Designing a minibinder against the putative mRNA interferase YoeB

A tryptophan on a β-strand, surrounded by leucine, valine and alanine side chains, is the most distinctive residue of this site on YoeB, a putative mRNA interferase from Alphaproteobacteria. The structures and binding effects below are all a prediction model's best guesses, and none was measured.

Target sequence: MRLIFSDEAWEDYLYWAKSDEKIAEKFSGRIHDLIKQCKRTPFQGIGKPEALKGDLSGWWSRRITQSDRMVYRVTGSGEAQSLEIAQLRYHY

Starting binder, 73 residues: QDRVNAEFGLDPATVELIKEAAADGIPYRAIARLARGFASLSGSERIAPVDVRAAISYLRRIVLDDEDDEDDQ

Computed backbone of the complex, before any changes:
């Protein structure tokens, strides 16, 4: 399964990675665990995976923190599947 | 807001959709940013109304669900 970040999701990832060492270790580690589980079980596991509806049909979310979620979808089939990540941090 | 419009290359139709949601309390830049993510992952060069509507739908859940605990009792 390929891993694809939007530019926005990559900026979110770097936000966590550039944080204080304790925060970066905790939340980058959390994001790595979420991605690892998505590659094995895209729709089950940690972070309370939730299928989004309506205009978001096909997209999923998993919790990183109480307010920050990984917004993602799985596209393609078989060995050509991709995990596409649209966002990793809430932006107010 | 004009700076955000230029930053994300928003056309007038998408700007109007974002303005309506922002008037309801959803942060303007947050909508544009998430819509850009949806558009780019779909292989689009520009943000379309469909991307904006998806972003608004998601962010409305996050922002507005906490605003109203009123009961009709």
């Amino acid at each position: 399964m390929r891993l694809i970040f939007s530019d926005e999701a990559w900026e979110d990832y770097l936000y966590w990675a550039k944080s204080d060492e304790k925060i970066a270790e905790k939340f980058s580690g959390r994001i790595h665990d979420l991605i690892k589980q998505c590659k094995r079980t895209p729709f089950q596991g940690i972070g309370k995976p939730e299928a989004l509806k309506g205009d978001l049909s096909g997209w999923w979310s998993r919790r990183i923190t109480q307010s920050d979620r990984m917004v993602y979808r799985v596209t393609g089939s078989g060995e050509a599947q991709s995990l596409e990540i649209a966002q990793l941090r809430y932006h107010y | 807001q004009d700076r955000v419009n230029a930053e994300f290359g928003l056309d007038p139709a998408t700007v109007e959709l974002i303005k309506e949601a922002a008037a309801d309390g959803i942060p303007y830049r947050a909508i544009a940013r998430l819509a850009r993510g949806f558009a780019s992952l779909s292989g689009s060069e520009r943000i379309a109304p469909v991307d904006v509507r998806a972003a608004i739908s998601y962010l409305r859940r996050i922002v507005l669900d906490d605003e109203d605990d009123e009961d009709d009792q």

The binder made contact mainly through two helices. On helix 3, F38 and L41 lay against the target's tryptophan, W59, and its neighbours, while R33 and R36 paired with an acidic target helix bearing E8, E11 and D12. On helix 4, Y58 covered target L52, L56 and V71, R61 formed a salt bridge with target E50, and L59, I62 and V63 gathered around target Y90.

1. Y58→F was predicted to be neutral, so the starting design remained the current lead. The phenylalanine on helix 4 kept the tyrosine's contacts with target L52, L56 and V71 and also reached S61 and R69. The hydroxyl appeared dispensable in this largely hydrophobic spot, and the added contacts brought no evident gain.

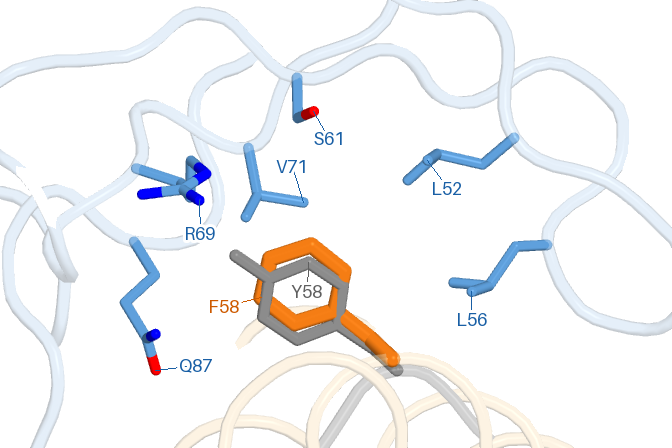
Binder Y58→F, with the old side chain in gray, the new one in orange and target L52, L56, S61, R69, V71 and Q87 in blue. Only one of the repeated predictions is pictured each time, with dashes for its possible hydrogen bonds; the text goes by what most predictions agree on, which may be fewer bonds.

2. Y58→W ranked better and became the current lead. The indole touched target L52, L56, S61, R69 and V71 and hydrogen-bonded to Q87. Nearby, binder R53 and S57 took over from A54 against target D55 and L56. Since phenylalanine had reached the same packing partners without benefit, the gain probably came from a larger ring filling the space more completely, perhaps helped by the hydrogen bond.

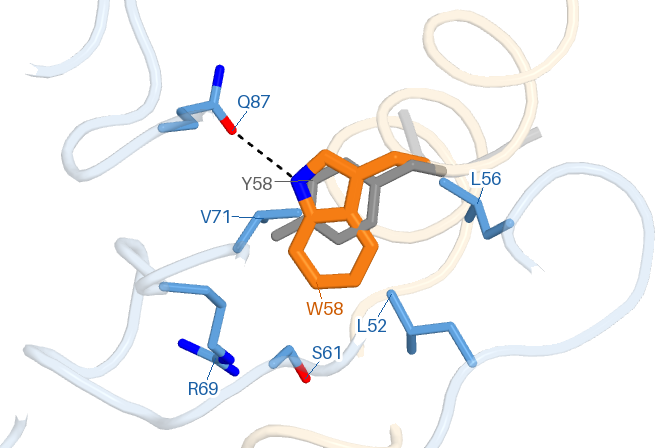
Binder Y58→W among target L52, L56, S61, R69, V71 and Q87.

3. I62→R/D66→N was predicted to stabilize the complex, and both helix 4 mutations were carried forward. Isoleucine had touched only target Y90, whereas arginine also lay along target R69, despite their shared charge, and hydrogen-bonded to the backbone of S67. Binder N66 grazed target S67 and Y90, where the aspartate had made no lasting contact. Longer reach at 62 or removal of a negative charge at 66 could have helped, but the variant did not separate them.

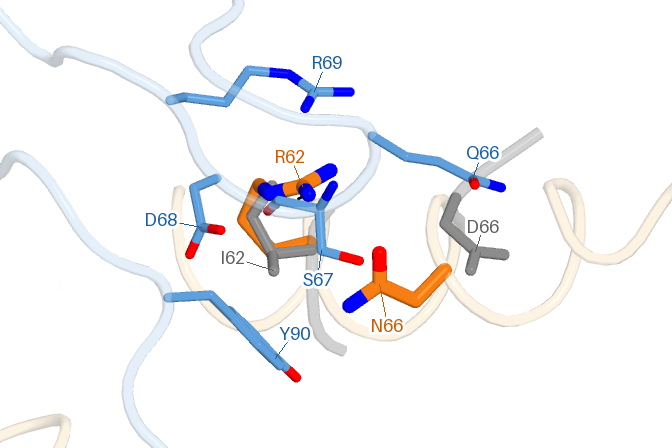
Binder I62→R/D66→N beside target Q66, S67, D68, R69 and Y90.

4. G37→S was predicted to be beneficial and joined the current lead. The glycine on helix 3 had offered only a backbone hydrogen bond to target E8. Serine nestled against target E8 and A86 and hydrogen-bonded to S6 and the backbone of A86. A small hydroxyl side chain plausibly suited this tight polar gap, and replacing glycine may also have steadied the helix.

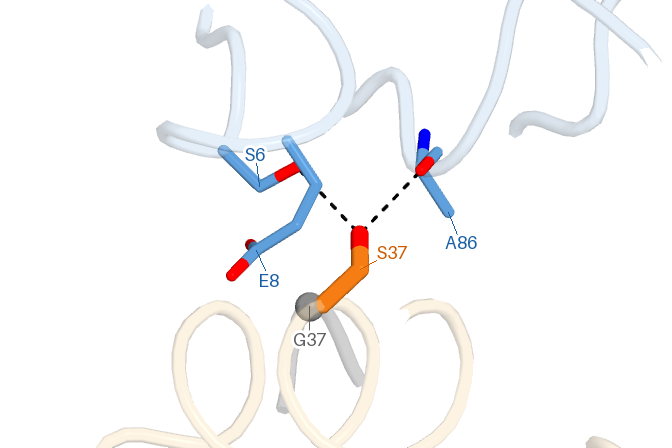
Binder G37→S with target S6, E8 and A86.

5. S37→D/L41→S/R62→N ranked far worse and was dropped. The variant could not be placed reliably on the target, so its contacts were unknown. In the current lead, S37 sat against target E8, L41 covered target S6, W59, E84 and A86, and R62 reached target R69 and Y90. An acid beside a glutamate, lost hydrophobic cover and shorter reach were all plausible costs, though none was isolated.

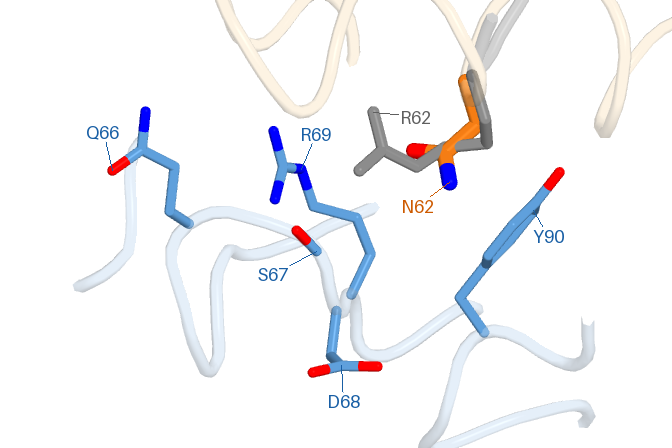
Binder R62→N, with the variant superimposed on the earlier design's pose, near target Q66, S67, D68, R69 and Y90.

6. L64→E left the ranking essentially unchanged and was not kept. Neither leucine nor glutamate at this helix 4 position had a persistent partner on the target, which probably explained why such a large change in chemistry was tolerated.

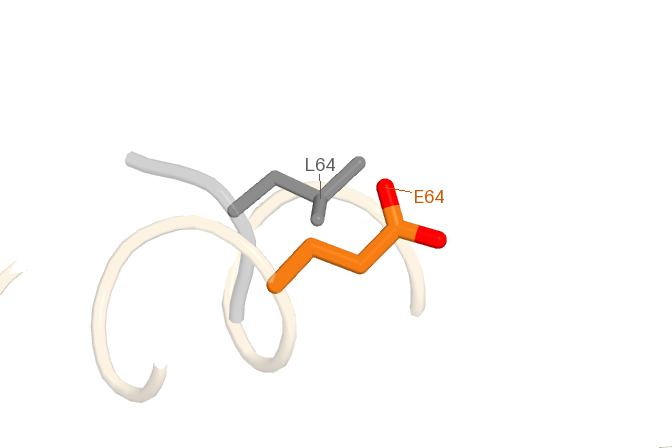
Binder L64→E, with no target residue close enough to draw.

7. D69→T was predicted to be neutral, and the current lead stood. This position lay in the acidic end of the binder's helix 4, and neither side chain engaged the target in a lasting way.

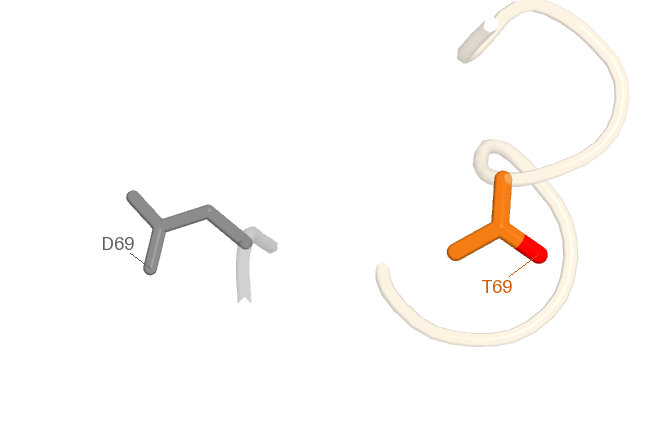
Binder D69→T, with the old binder overlaid on the new pose and no target residue near enough to show.

8. L59→W/V63→A ranked about level with the current lead and was set aside. Both original helix 4 residues had only brushed target Y90. The new tryptophan spread across target Q87, Y90, H91 and Y92, the alanine grazed Y92, and binder N66 gained a hydrogen bond to Y90. However, binder W58 lost its hydrogen bond to target Q87, and binder A30 left target H91. The gains and losses may have cancelled.

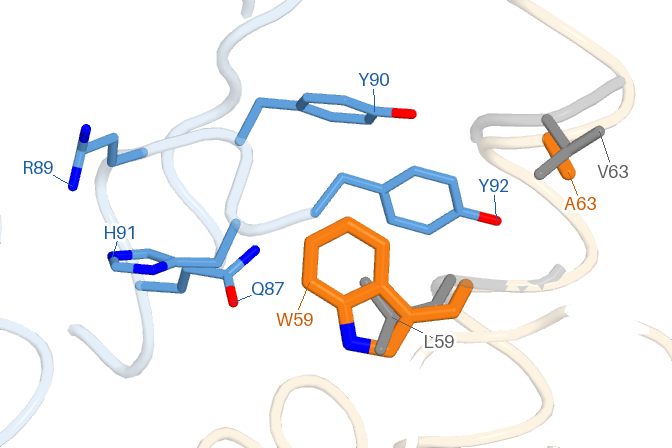
Binder L59→W/V63→A alongside target Q87, R89, Y90, H91 and Y92.

9. L34→P/R53→L/R61→E was predicted to destabilize the complex severely and was discarded. Proline gave up the leucine's contact with target Q87 and, lacking a backbone NH, may have distorted helix 3. On helix 4, L53 rested on target D55, which the arginine had only skimmed. Binder E61 lost the salt bridge to target E50 and made just glancing contact with L52 and L56. The proline and the charge reversal were the likeliest causes, but their shares were unresolved.

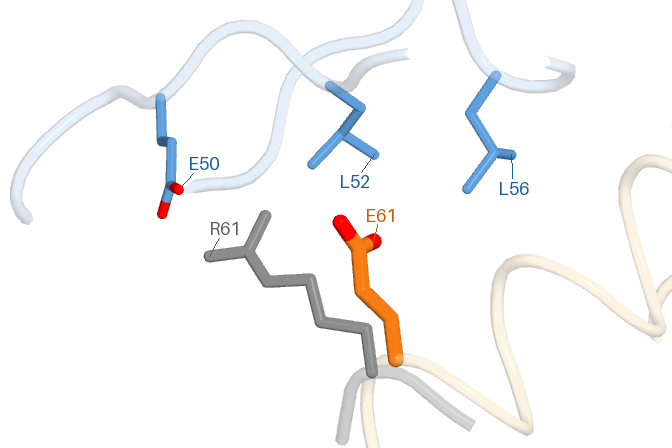
Binder R61→E near target E50, L52 and L56.

10. R62→M ranked about the same, so arginine stayed. Methionine preserved the packing against target R69 and Y90 while shedding both the hydrogen bond to the S67 backbone and the like charge beside R69. This suggested that a long side chain mattered more here than a positive charge, or that arginine's hydrogen bond and repulsion roughly offset each other.

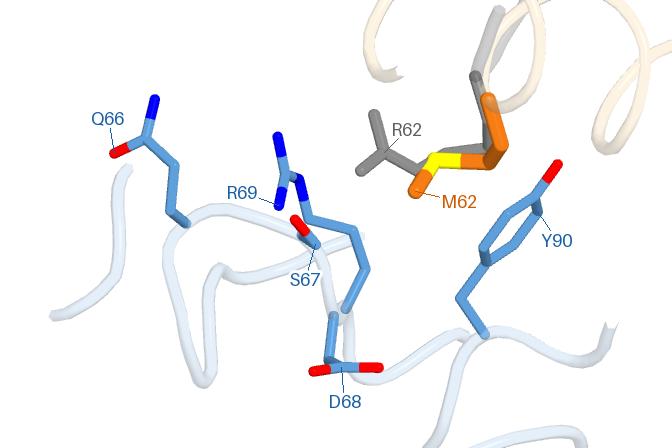
Binder R62→M with target Q66, S67, D68, R69 and Y90.

11. F38→M/W58→G ranked far worse and was not carried forward. Binder F38 had contacted target L56, W59, V71 and A86, of which methionine retained only W59. Glycine reduced the broad footprint of binder W58 to a faint touch on target L52. The binder shifted, and its A30 and R33 came away from target H91. The two aromatic rings seemed to anchor the pose, although changing both at once hid their separate contributions.

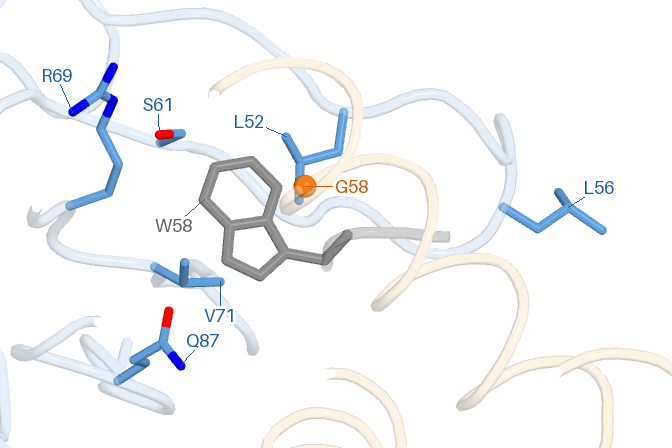
Binder W58→G facing target L52, L56, S61, R69, V71 and Q87.

12. Q1→N/N5→D/V63→K ranked better, and all three mutations entered the current lead. Binder position 1, in the N-terminal loop, and position 5, in helix 1, had no lasting target contact before or after. K63 on helix 4 brushed target Y90 as lightly as valine had. The contacts did not explain this improvement, and no single mutation could be credited.

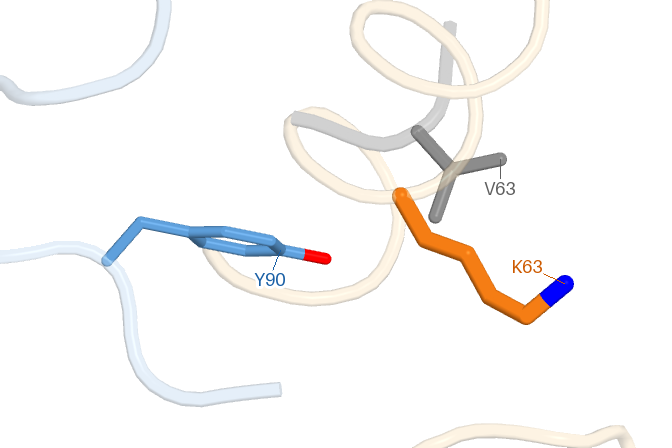
Binder V63→K next to target Y90.

13. D72→N was predicted to be neutral and was not adopted. Neither aspartate nor asparagine at the far end of helix 4 held a contact with the target, so this charge apparently mattered little to the interface.

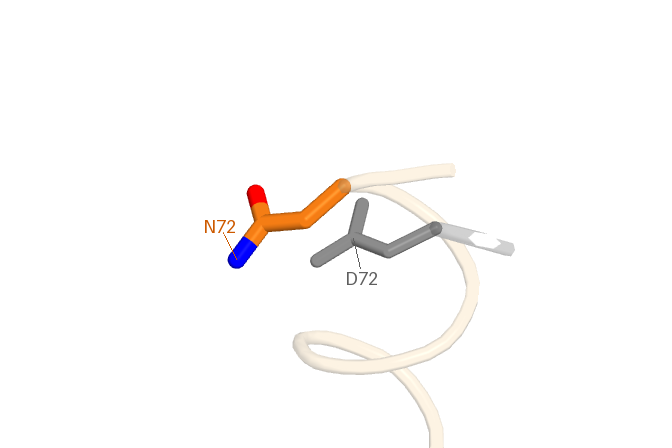
Binder D72→N, with no target residue within drawing range.

14. R53→K made no appreciable difference to the ranking, and the current lead kept arginine. Both side chains only skimmed target D55 from helix 4. Exchanging one long cation for another presumably preserved whatever this peripheral contact offered.

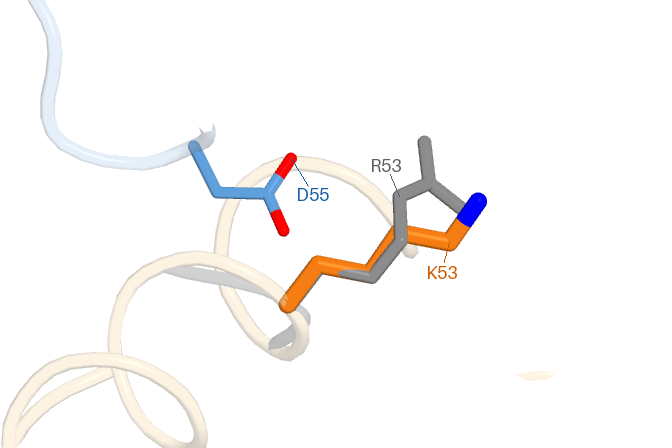
Binder R53→K beside target D55.

15. F38→R was predicted to be deleterious and was rejected. Arginine still lay against target W59 but lost the phenyl ring's contacts with L56, V71 and A86. Binder L41 also lost its backbone hydrogen bond to target R73, and binder S57 parted from target L56. As a lone mutation, this gave direct evidence that position 38 mattered. Arginine, like methionine earlier, reached only the tryptophan, suggesting that a broad nonpolar ring spanned this patch better than a flexible chain.

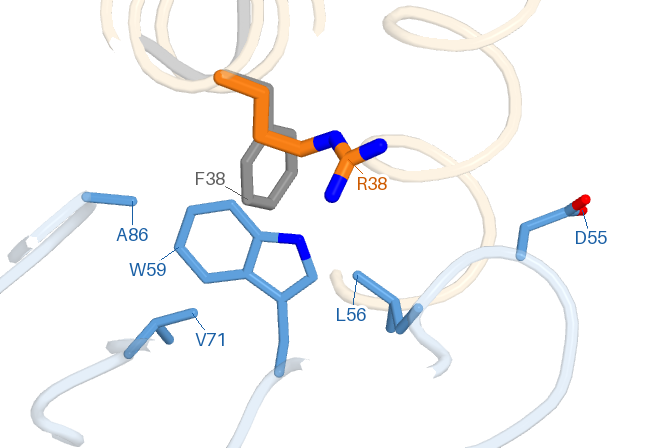
Binder F38→R among target D55, L56, W59, V71 and A86.

16. A54→W/D69→Q ranked worse, leaving the current lead in place. The alanine on helix 4 had scarcely reached target D55 and L56. Tryptophan pressed on both and on W59, and hydrogen-bonded to the D55 backbone. Meanwhile, binder F38 lost target L56 and V71, and the backbone of binder L41 lost its bond to target R73. Binder Q69 gave up the aspartate's slight contact with target Q66. Since threonine at 69 had been tolerated, the likelier explanation was that the new indole crowded F38 out of position.

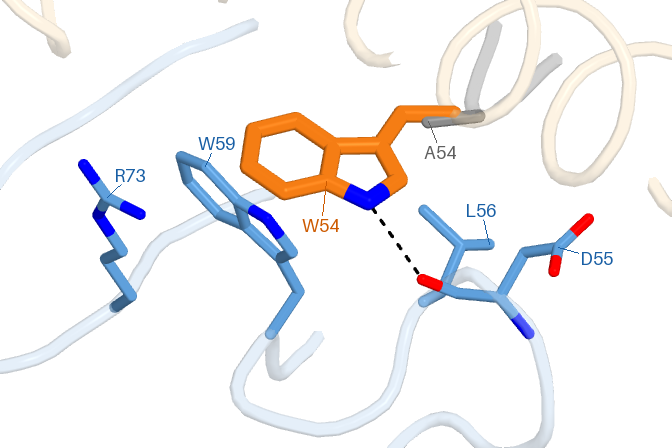
Binder A54→W with target D55, L56, W59 and R73.

17. R61→K was predicted to be neutral, and arginine was retained. Lysine maintained the salt bridge from helix 4 to target E50 and added a contact with target L52. Either long, positively charged side chain seemed able to serve this acidic loop residue.

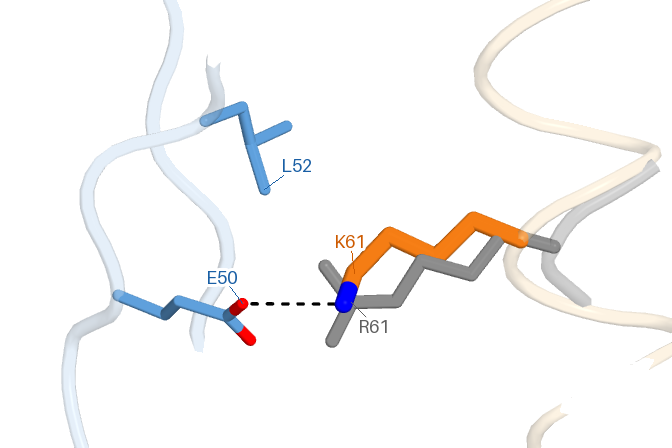
Binder R61→K near target E50 and L52.

18. W58→Q/R62→K/L64→E was predicted to destabilize the complex and was not kept. Glutamine still hydrogen-bonded to target Q87 and touched L56 and V71, but lost L52, S61 and R69. Binder K62 held on to target Y90 without reaching R69 or the S67 backbone, and E64 again had no steady partner. Because L64→E alone had been neutral, the cost probably arose at 58, 62 or both. Keeping the hydrogen bond to Q87 was not enough to offset it.

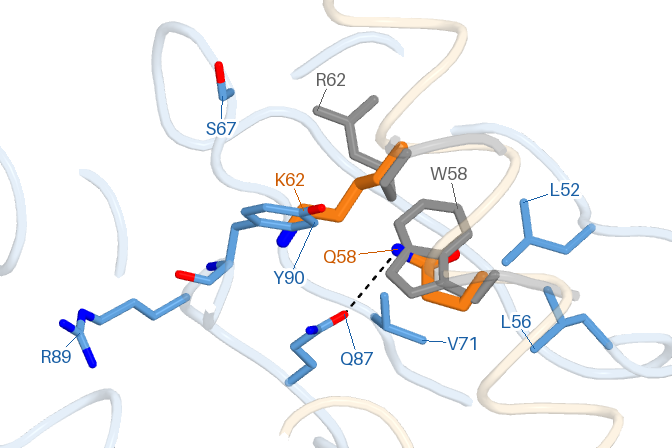
Binder W58→Q/R62→K with target L52, L56, S67, V71, Q87, R89 and Y90.

The best design overall was variant 12, which carried Q1→N/N5→D/G37→S/Y58→W/I62→R/V63→K/D66→N. It ranked far better than the starting binder, and its interface was predicted with confidence.

Final sequence: NDRVDAEFGLDPATVELIKEAAADGIPYRAIARLARSFASLSGSERIAPVDVRAAISWLRRRKLDNEDDEDDQ

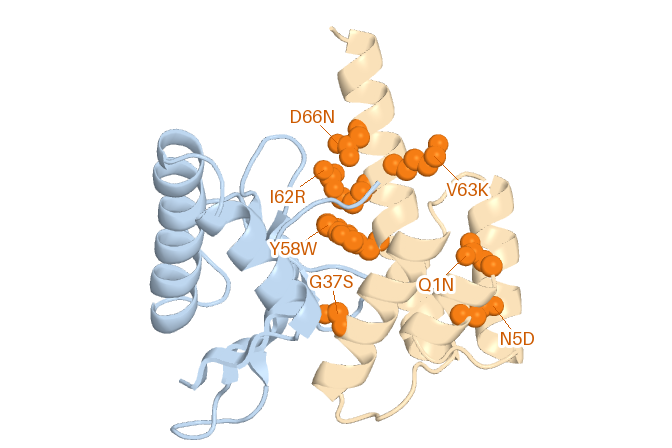
The whole final complex, with the target in pale blue, the binder in pale orange and the side chains that differ from the start as orange spheres.

The predictions favored a binder with a hydrophobic center over target L52, L56, W59, V71 and A86. That meant phenylalanine at binder position 38, with leucine alongside at 41, and tryptophan at 58, where it outranked both smaller aromatics. At 37, serine was preferred to glycine and supplied hydrogen bonds to target S6 and the A86 backbone.

Around that center, the predictions favored positive charges facing the target's acids. Binder position 61 accepted arginine or lysine opposite target E50. Binder R33 and R36 formed salt bridges with the target's acidic helix in both the starting and final designs, though neither was ever mutated. Position 62 suited a long side chain lying across target R69 and Y90, with arginine and methionine about equal. Single mutations at binder positions 53, 64, 69 and 72 changed little.

The clearest thing the predictions disfavored was trading the ring at 38 for arginine. Variants with several mutations also argued, less directly, against shrinking 58, adding bulk at 54, placing an acid at 37 or 61, making 41 small and polar, or putting proline in helix 3. Extra tryptophans at 54 and 59 made new contacts while existing ones were lost, and neither variant ranked better, so the favored pattern left binder F38 and W58 fully seated on the target's hydrophobic patch.